Substitutions in a Minibinder Against a META Domain-Containing Protein

The target is a META domain-containing protein from Rhodobacterales.

Target sequence: MTRLLPLIVLLLLSACGRGGPVPPRESWALVSIGGVPYPAPATLGLGTDRYAGRGPCNAYSGQLAREVARLAFGVPETGEAACPALAAERTYLAYLTDVRAQDVTEGGSTLILTTGSGVELRFRPLTSGV
Starting binder: SDREWVLRTFREFAERAKRRGDPAAYLRYQLILHWIEVFLSEEQLEELARRMREAYERAKRRGASPREVEEELSDVAREFLRGLQ

A model of the two together, with the target as the first chain:
Amino acid sequence: MTRLLPLIVLLLLSACGRGGPVPPRESWALVSIGGVPYPAPATLGLGTDRYAGRGPCNAYSGQLAREVARLAFGVPETGEAACPALAAERTYLAYLTDVRAQDVTEGGSTLILTTGSGVELRFRPLTSGV
Amino acid sequence: SDREWVLRTFREFAERAKRRGDPAAYLRYQLILHWIEVFLSEEQLEELARRMREAYERAKRRGASPREVEEELSDVAREFLRGLQ
Repeated sequence: MTRLLPLIVLLLLSACGRGGPVPPRESWALVSIGGVPYPAPATLGLGTDRYAGRGPCNAYSGQLAREVARLAFGVPETGEAACPALAAERTYLAYLTDVRAQDVTEGGSTLILTTGSGVELRFRPLTSGV
Repeated sequence: SDREWVLRTFREFAERAKRRGDPAAYLRYQLILHWIEVFLSEEQLEELARRMREAYERAKRRGASPREVEEELSDVAREFLRGLQ
């Protein structure tokens, strides 16, 4: 019993240390989902093994699994703020967790995330305003 | 009112998409409804309604089917929203 407690604590500390306070850099701004313009600001950053961003109401983050051109988004951790755009935020995060593939097109000016059902989430670079 | 008519229209289109098992169309209608309910001003909503009525009258004169009318009004809304960005 006593030996299992130290191992559990050590494993939890290791997981926390790896997923610590350094979020991936937000580099993408959401433009549209399924060909409909998104009505509020939302951003996304893609790291090696995590994602993070800001929805219209809340910051969010989670685990990201990668294989060549495939992505899998773990369930996001979000804040609990309610704002008028909360329904739009929930729609975005629900579709984000169904993404299976990514593509960067148009000379790096467009990120496309495609869900298992073929819905496209389109993003522009946050710093491409030139 | 224009708000009531536009809301009723896209709520009906969402129900049609659900009944025919078209989740991509259902998503598009839910996003359009988010715009109408929260983000459009009354002036923007009046303009959207005007464009939708004009498209409906043109489609009616052509004898468009209910599905063709749905597609045309959906296209009007998407283009209108795209122009706000």

Everything below is computed, not measured: the structures are models, and each verdict comes from a score for the modelled interface, not from a laboratory assay.

1. What happens with tryptophan in place of Leu81, in the binder's fourth helix, and leucine in place of Gln85, in its C-terminal tail? Predicted binding is greatly reduced, and the starting design remains the running best. Leu81 and Gln85 both rest against the target's Pro37; with the pair changed, no trustworthy complex is modelled. The contacts therefore cannot say which substitution does the harm.

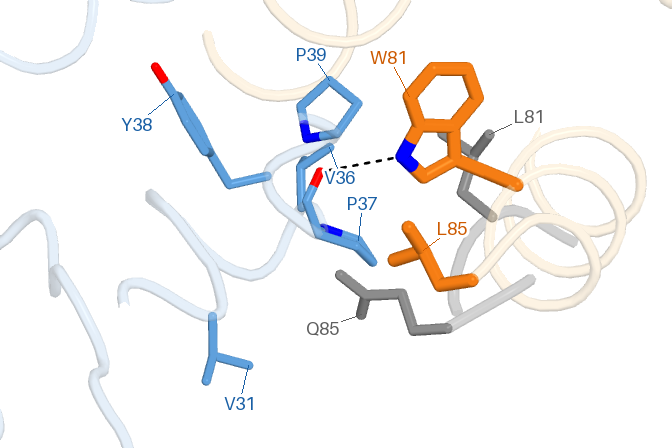
Tryptophan in place of Leu81 and leucine in place of Gln85 (new side chains orange, old ones gray), near the target's Val31, Val36, Pro37, Tyr38 and Pro39 (blue). Only one of the repeated predictions is pictured each time, with dashes for its possible hydrogen bonds; the description keeps to bonds found in a majority of the models.

2. How does the binder fare with proline in place of Phe39, in helix 2, and lysine in place of Arg78, in helix 4? This candidate is inferior by the score, so neither substitution is kept. Phe39 covers the target's Pro39, Ala40 and Ala85, while the proline reaches only Pro39. Lys78 keeps just a marginal touch on Val36, where Arg78 sat firmly. A likely factor is that proline, being smaller than phenylalanine, covers less nonpolar surface, though the lysine may share the blame.

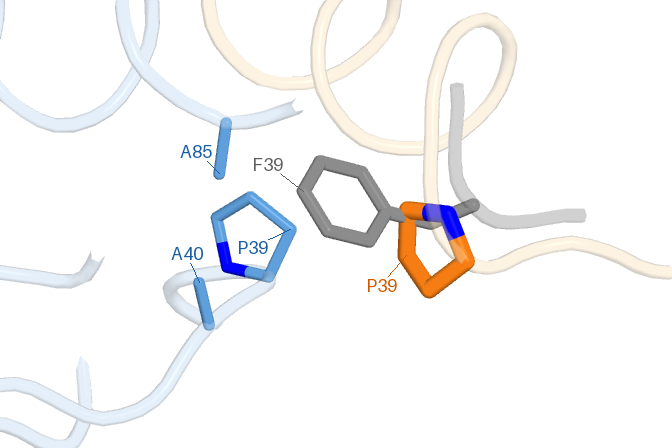
Proline in place of the binder's Phe39, near the target's Pro39, Ala40 and Ala85.

3. Suppose helix 2 takes lysine in place of Arg28 and methionine in place of Phe39: what then? The candidate underperforms badly in silico, and the running best stands. Lys28 still lies against the target's Val36 but loses Gly34, though its backbone gains a hydrogen bond to Tyr95. Met39 only grazes Pro39, and the binder's His34 loses its hydrogen bond to Thr91. Methionine is nonpolar but not aromatic, so it may replace the phenylalanine ring poorly; the pairing leaves that unproven.

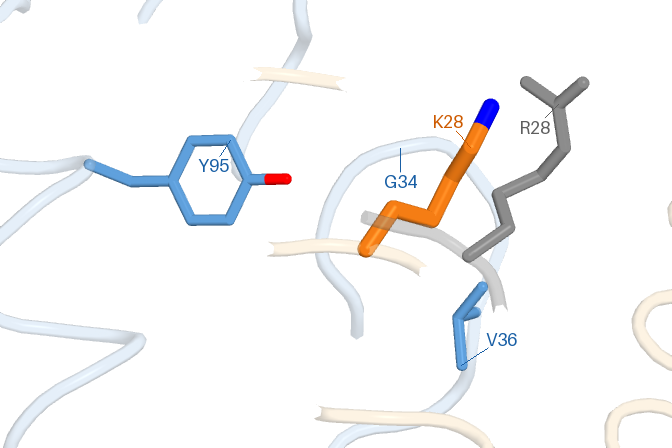
Lysine in place of the binder's Arg28, near the target's Gly34, Val36 and Tyr95.

4. What does a single substitution, phenylalanine in place of Leu27 in helix 2, do? Predicted binding is reduced, and Leu27 stays. The leucine touches the target's Ile33, Tyr95 and Val119; the phenylalanine holds only Tyr95. Two contacts appear elsewhere, including a hydrogen bond from the backbone of the binder's Arg28 to Tyr95, but they do not make up the difference. The bulkier ring probably fits this small nonpolar site less well.

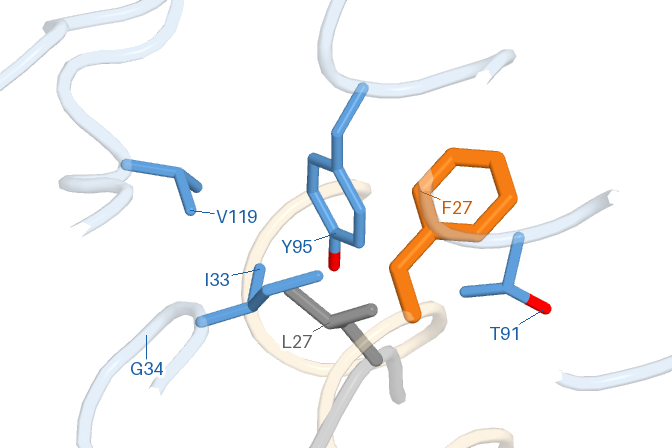
Phenylalanine in place of the binder's Leu27, near the target's Ile33, Gly34, Thr91, Tyr95 and Val119.

5. And glutamate in place of Arg28, together with tyrosine in place of Gln85? By the score this candidate is far inferior, and the running best is unchanged. Arg28 lies along the target's Gly34 and Val36, and Gln85 against Pro37, but the new pair yields no complex clear enough to read. One substitution reverses a charge and the other adds an aromatic ring; which matters more cannot be told.

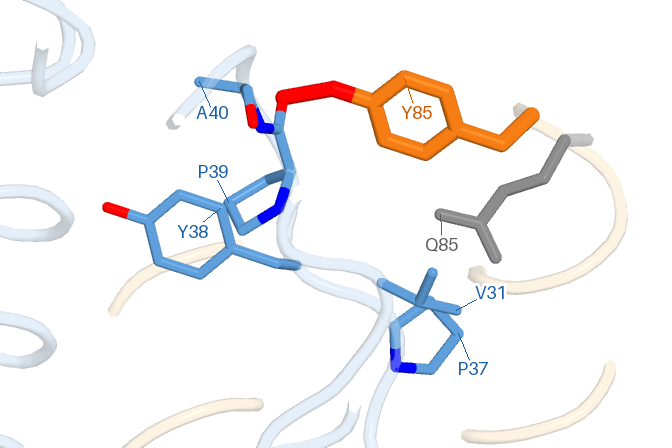
Tyrosine in place of the binder's Gln85, near the target's Val31, Pro37, Tyr38, Pro39 and Ala40.

6. What if glutamine stands in place of His34, midway along helix 2? Predicted binding is improved, and the candidate becomes the running best, carrying Gln34 forward. Glutamine keeps everything histidine had: contact with the target's Ala87 and Ala88, and a hydrogen bond to Thr91. In the tail, the binder's Gln85 also gains a side-chain hydrogen bond to the backbone of Val31. Glutamine, polar and uncharged, evidently suits Thr91 here, but the local contacts alone do not explain the gain.

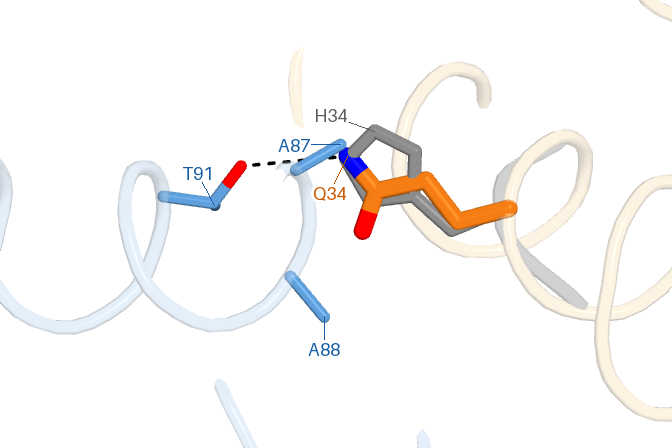
Glutamine in place of the binder's His34, near the target's Ala87, Ala88 and Thr91.

7. Can the binder take leucine in place of Ile32, in helix 2, and serine in place of Gln85? The candidate is inferior by the score, and both substitutions are dropped. Leu32 actually settles more firmly on the target's Val36 than Ile32 did. Ser85, however, loses both the contact with Pro37 and the hydrogen bond to the backbone of Val31. Serine's shorter side chain may simply not reach, although the two changes were not separated.

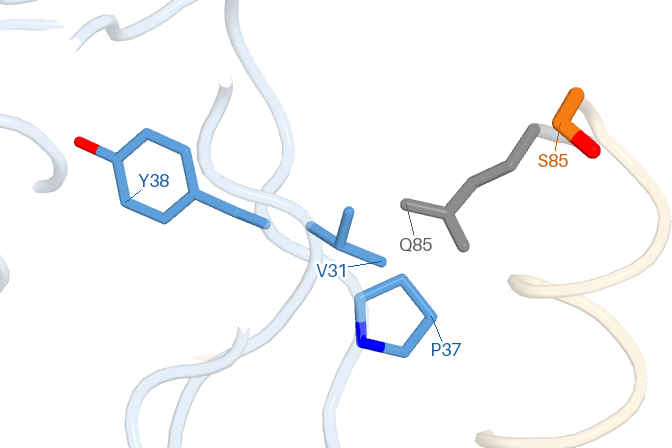
Serine in place of the binder's Gln85, near the target's Val31, Pro37 and Tyr38.

8. Does valine in place of Ile36, in helix 2, alter anything? Predicted binding is essentially unchanged, so the running best keeps Ile36. Neither side chain has a lasting contact with the target, which fits the flat result.

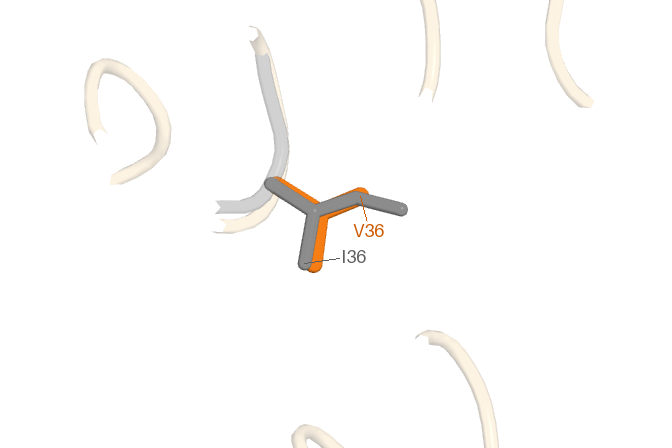
Valine in place of the binder's Ile36, with no target residue close enough to be drawn.

9. What follows from lysine in place of Ala24 and isoleucine in place of Leu27, both near the start of helix 2? The candidate outperforms the running best in silico and replaces it, so Lys24 and Ile27 are carried forward. Ala24 touched nothing on the target, whereas Lys24 lies against Gly118. Ile27 keeps all three of leucine's partners: Ile33, Tyr95 and Val119. Lysine's longer chain plausibly supplies the extra contact, but the two substitutions share the credit, and the hydrogen bond from Gln85 to Val31 is lost along the way.

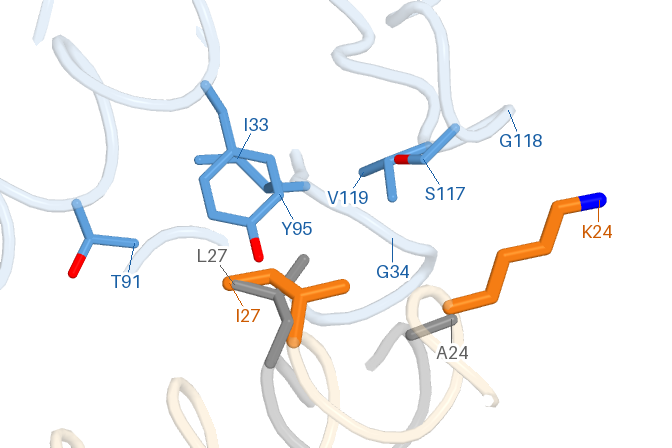
Isoleucine in place of Leu27 and lysine in place of Ala24 in the binder, near the target's Ile33, Gly34, Thr91, Tyr95, Ser117, Gly118 and Val119.

10. How does helix 2 respond to proline in place of Leu31 and valine in place of Phe39? Predicted binding is greatly reduced, and the running best holds. Leu31 had covered the target's Ile33 and Val36, and Phe39 had covered Pro39, Ala40 and Ala85; now no reliable placement emerges. Proline tends to disrupt helices, a plausible cause, but the smaller valine could also contribute.

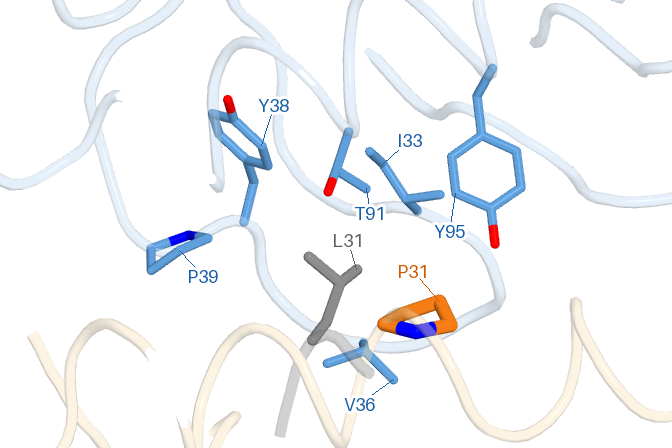
Proline in place of the binder's Leu31, near the target's Ile33, Val36, Tyr38, Pro39, Thr91 and Tyr95.

11. What comes of four substitutions at once: phenylalanine in place of Tyr26 and proline in place of Arg28 in helix 2, with tyrosine in place of Arg78 and phenylalanine in place of Arg82 in helix 4? The candidate is far inferior by the score, and none is kept. Some local contacts look sound: Tyr78 forms a side-chain hydrogen bond to the backbone of the target's Gly35, and Phe82 covers Val36 and Pro37. Yet Ile27 loses Ile33, Ile32 loses Val36 and Phe39 loses Ala40. Proline within the helix may be responsible, but three arginines vanish too.

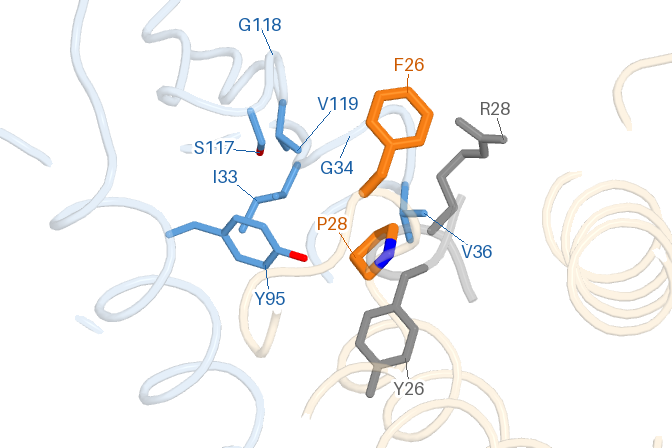
Proline in place of Arg28 and phenylalanine in place of Tyr26 in the binder, near the target's Ile33, Gly34, Val36, Tyr95, Ser117, Gly118 and Val119.

12. What about glutamate in place of Pro23, at the start of helix 2, with isoleucine in place of Phe39? The candidate underperforms in silico, leaving the running best in place. Glu23 exchanges Ser117 for a hydrogen bond to the target's Tyr95. Ile39 keeps Pro39 but gives up Ala40 and Ala85. Isoleucine, smaller and not aromatic, probably covers less here, though the effects remain joined.

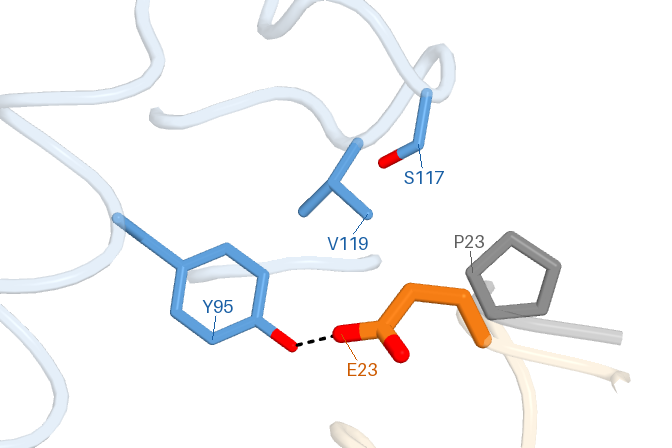
Glutamate in place of the binder's Pro23, near the target's Tyr95, Ser117 and Val119.

13. And leucine in place of Lys24, proline in place of Ile27, lysine in place of Arg51 in helix 3 and lysine in place of Ala77 in helix 4? Predicted binding is greatly reduced, and the running best survives intact. Lys24 had met the target's Gly118, and Ile27 had met Ile33, Tyr95 and Val119; Arg51 and Ala77 touched nothing. No dependable complex is modelled now. Proline in the helix is a reasonable suspect, not a proven one.

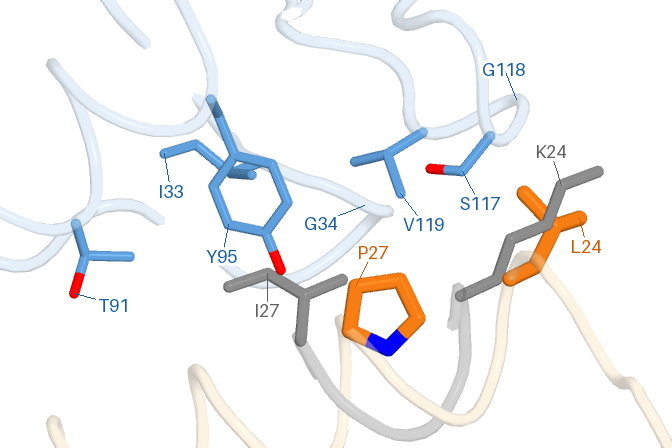
Proline in place of Ile27 and leucine in place of Lys24 in the binder, near the target's Ile33, Gly34, Thr91, Tyr95, Ser117, Gly118 and Val119.

14. What do glutamate in place of Tyr26, alanine in place of Leu33 and isoleucine in place of Val38, all in helix 2, do alongside glutamate in place of Arg62 in helix 3? Predicted binding is improved, and all four enter the new running best. Only position 38 has a lasting contact: Val38 sat on the target's Pro84, while Ile38 meets Ala87 and Ala88. Nearby, Trp35 gains Ala88 and Thr91, and Phe39 gains Ala88, although Lys24 lets go of Gly118. Isoleucine's extra bulk may help, but the gain belongs to the group.

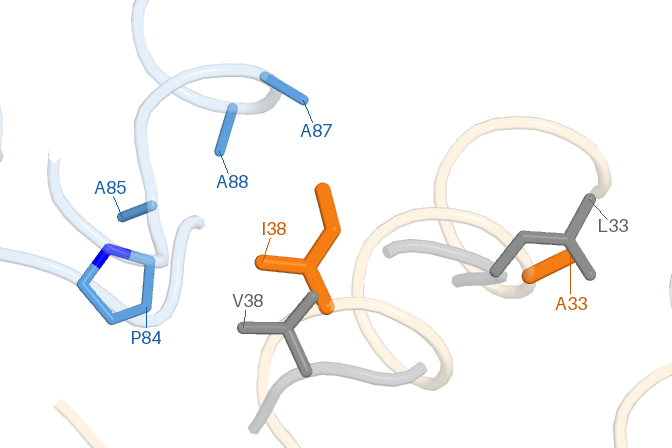
Isoleucine in place of Val38 and alanine in place of Leu33 in the binder, near the target's Pro84, Ala85, Ala87 and Ala88.

15. How does the binder cope with glutamate in place of Arg28, leucine in place of Ile38, asparagine in place of Leu84 in helix 4 and glutamate in place of Gln85? The candidate is inferior by the score, and all four are discarded. The binder moves on the target. Leu38 trades Ala87 and Ala88 for Pro39, Pro84 and Ala85; Asn84 loses Pro39; and Glu85 loses the side-chain hydrogen bonds that Gln85 made to the backbone of Val31 and Tyr38. Glu28 still reaches Val36. Putting polar asparagine where leucine met a proline may hurt, but no single cause stands out.

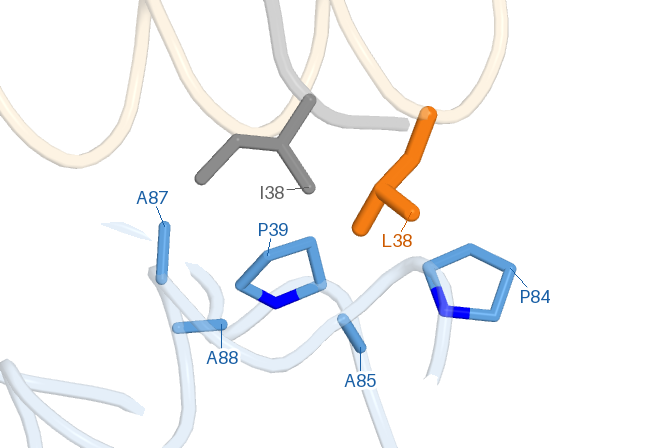
Leucine in place of the binder's Ile38, near the target's Pro39, Pro84, Ala85, Ala87 and Ala88.

16. What result does arginine in place of Leu81 give, with phenylalanine in place of Gln85? Predicted binding is greatly reduced, and the running best keeps both original residues. Again the binder moves. Arg81 loses the target's Pro39, Phe85 loses the hydrogen bonds to Val31 and Tyr38, and Trp35 loses its own to the backbone of Pro37. Phenylalanine's side chain cannot form such hydrogen bonds, which may matter, as may a charge in place of leucine.

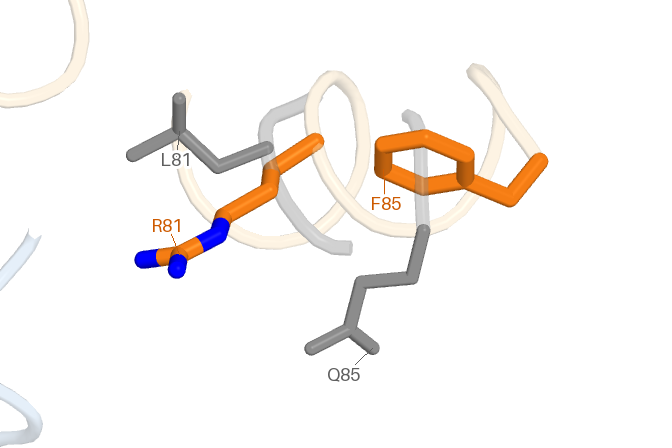
Phenylalanine in place of Gln85 and arginine in place of Leu81, with the old binder laid onto the new pose and no target residue close enough to be drawn.

The overall best is therefore the candidate from the fourteenth question, with predicted binding greatly improved over the start. It carries Lys24, Glu26, Ile27, Ala33, Gln34, Ile38 and Glu62.

Final binder: SDREWVLRTFREFAERAKRRGDPKAEIRYQLIAQWIEIFLSEEQLEELARRMREAYERAKREGASPREVEEELSDVAREFLRGLQ

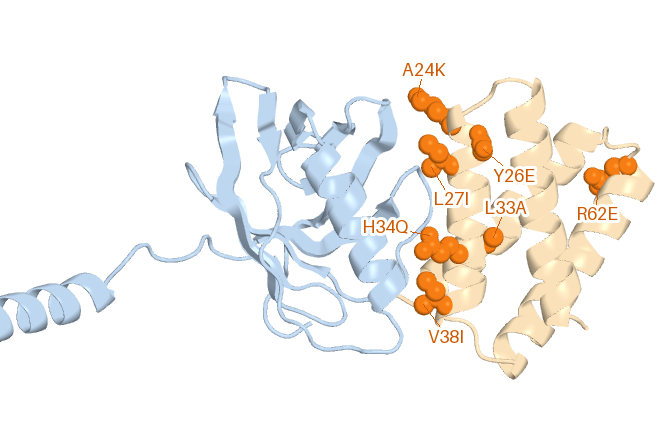
The whole final complex, target pale blue and binder pale orange, with the side chains that differ from the start as orange spheres.

What does this target want from a binder? The predictions favor a mostly nonpolar helix 2 set against the target's valines, prolines and alanines, with a few well-placed polar groups. Position 27 favors a compact aliphatic residue: phenylalanine alone lowers the score, while isoleucine belongs to a winning pair. Position 34 favors glutamine over histidine, the clearest single gain. Position 38 appears to favor isoleucine, though it was never tested alone.

Phe39 looks worth keeping, since proline, methionine, valine and isoleucine all appear in losing candidates, as do all replacements of Arg28 and Gln85. Every one of those had companions, so the evidence is a pattern and not proof. In helix 4, Leu81 likewise seems better left nonpolar and modest in size. Trp35, which contacts the target throughout the final interface's center, was never replaced, so its importance is only inferred.

What to avoid, on these predictions, is proline inside helix 2, which loses at positions 27, 28, 31 and 39, though always in company. Position 36, facing away from the target, offers little to gain.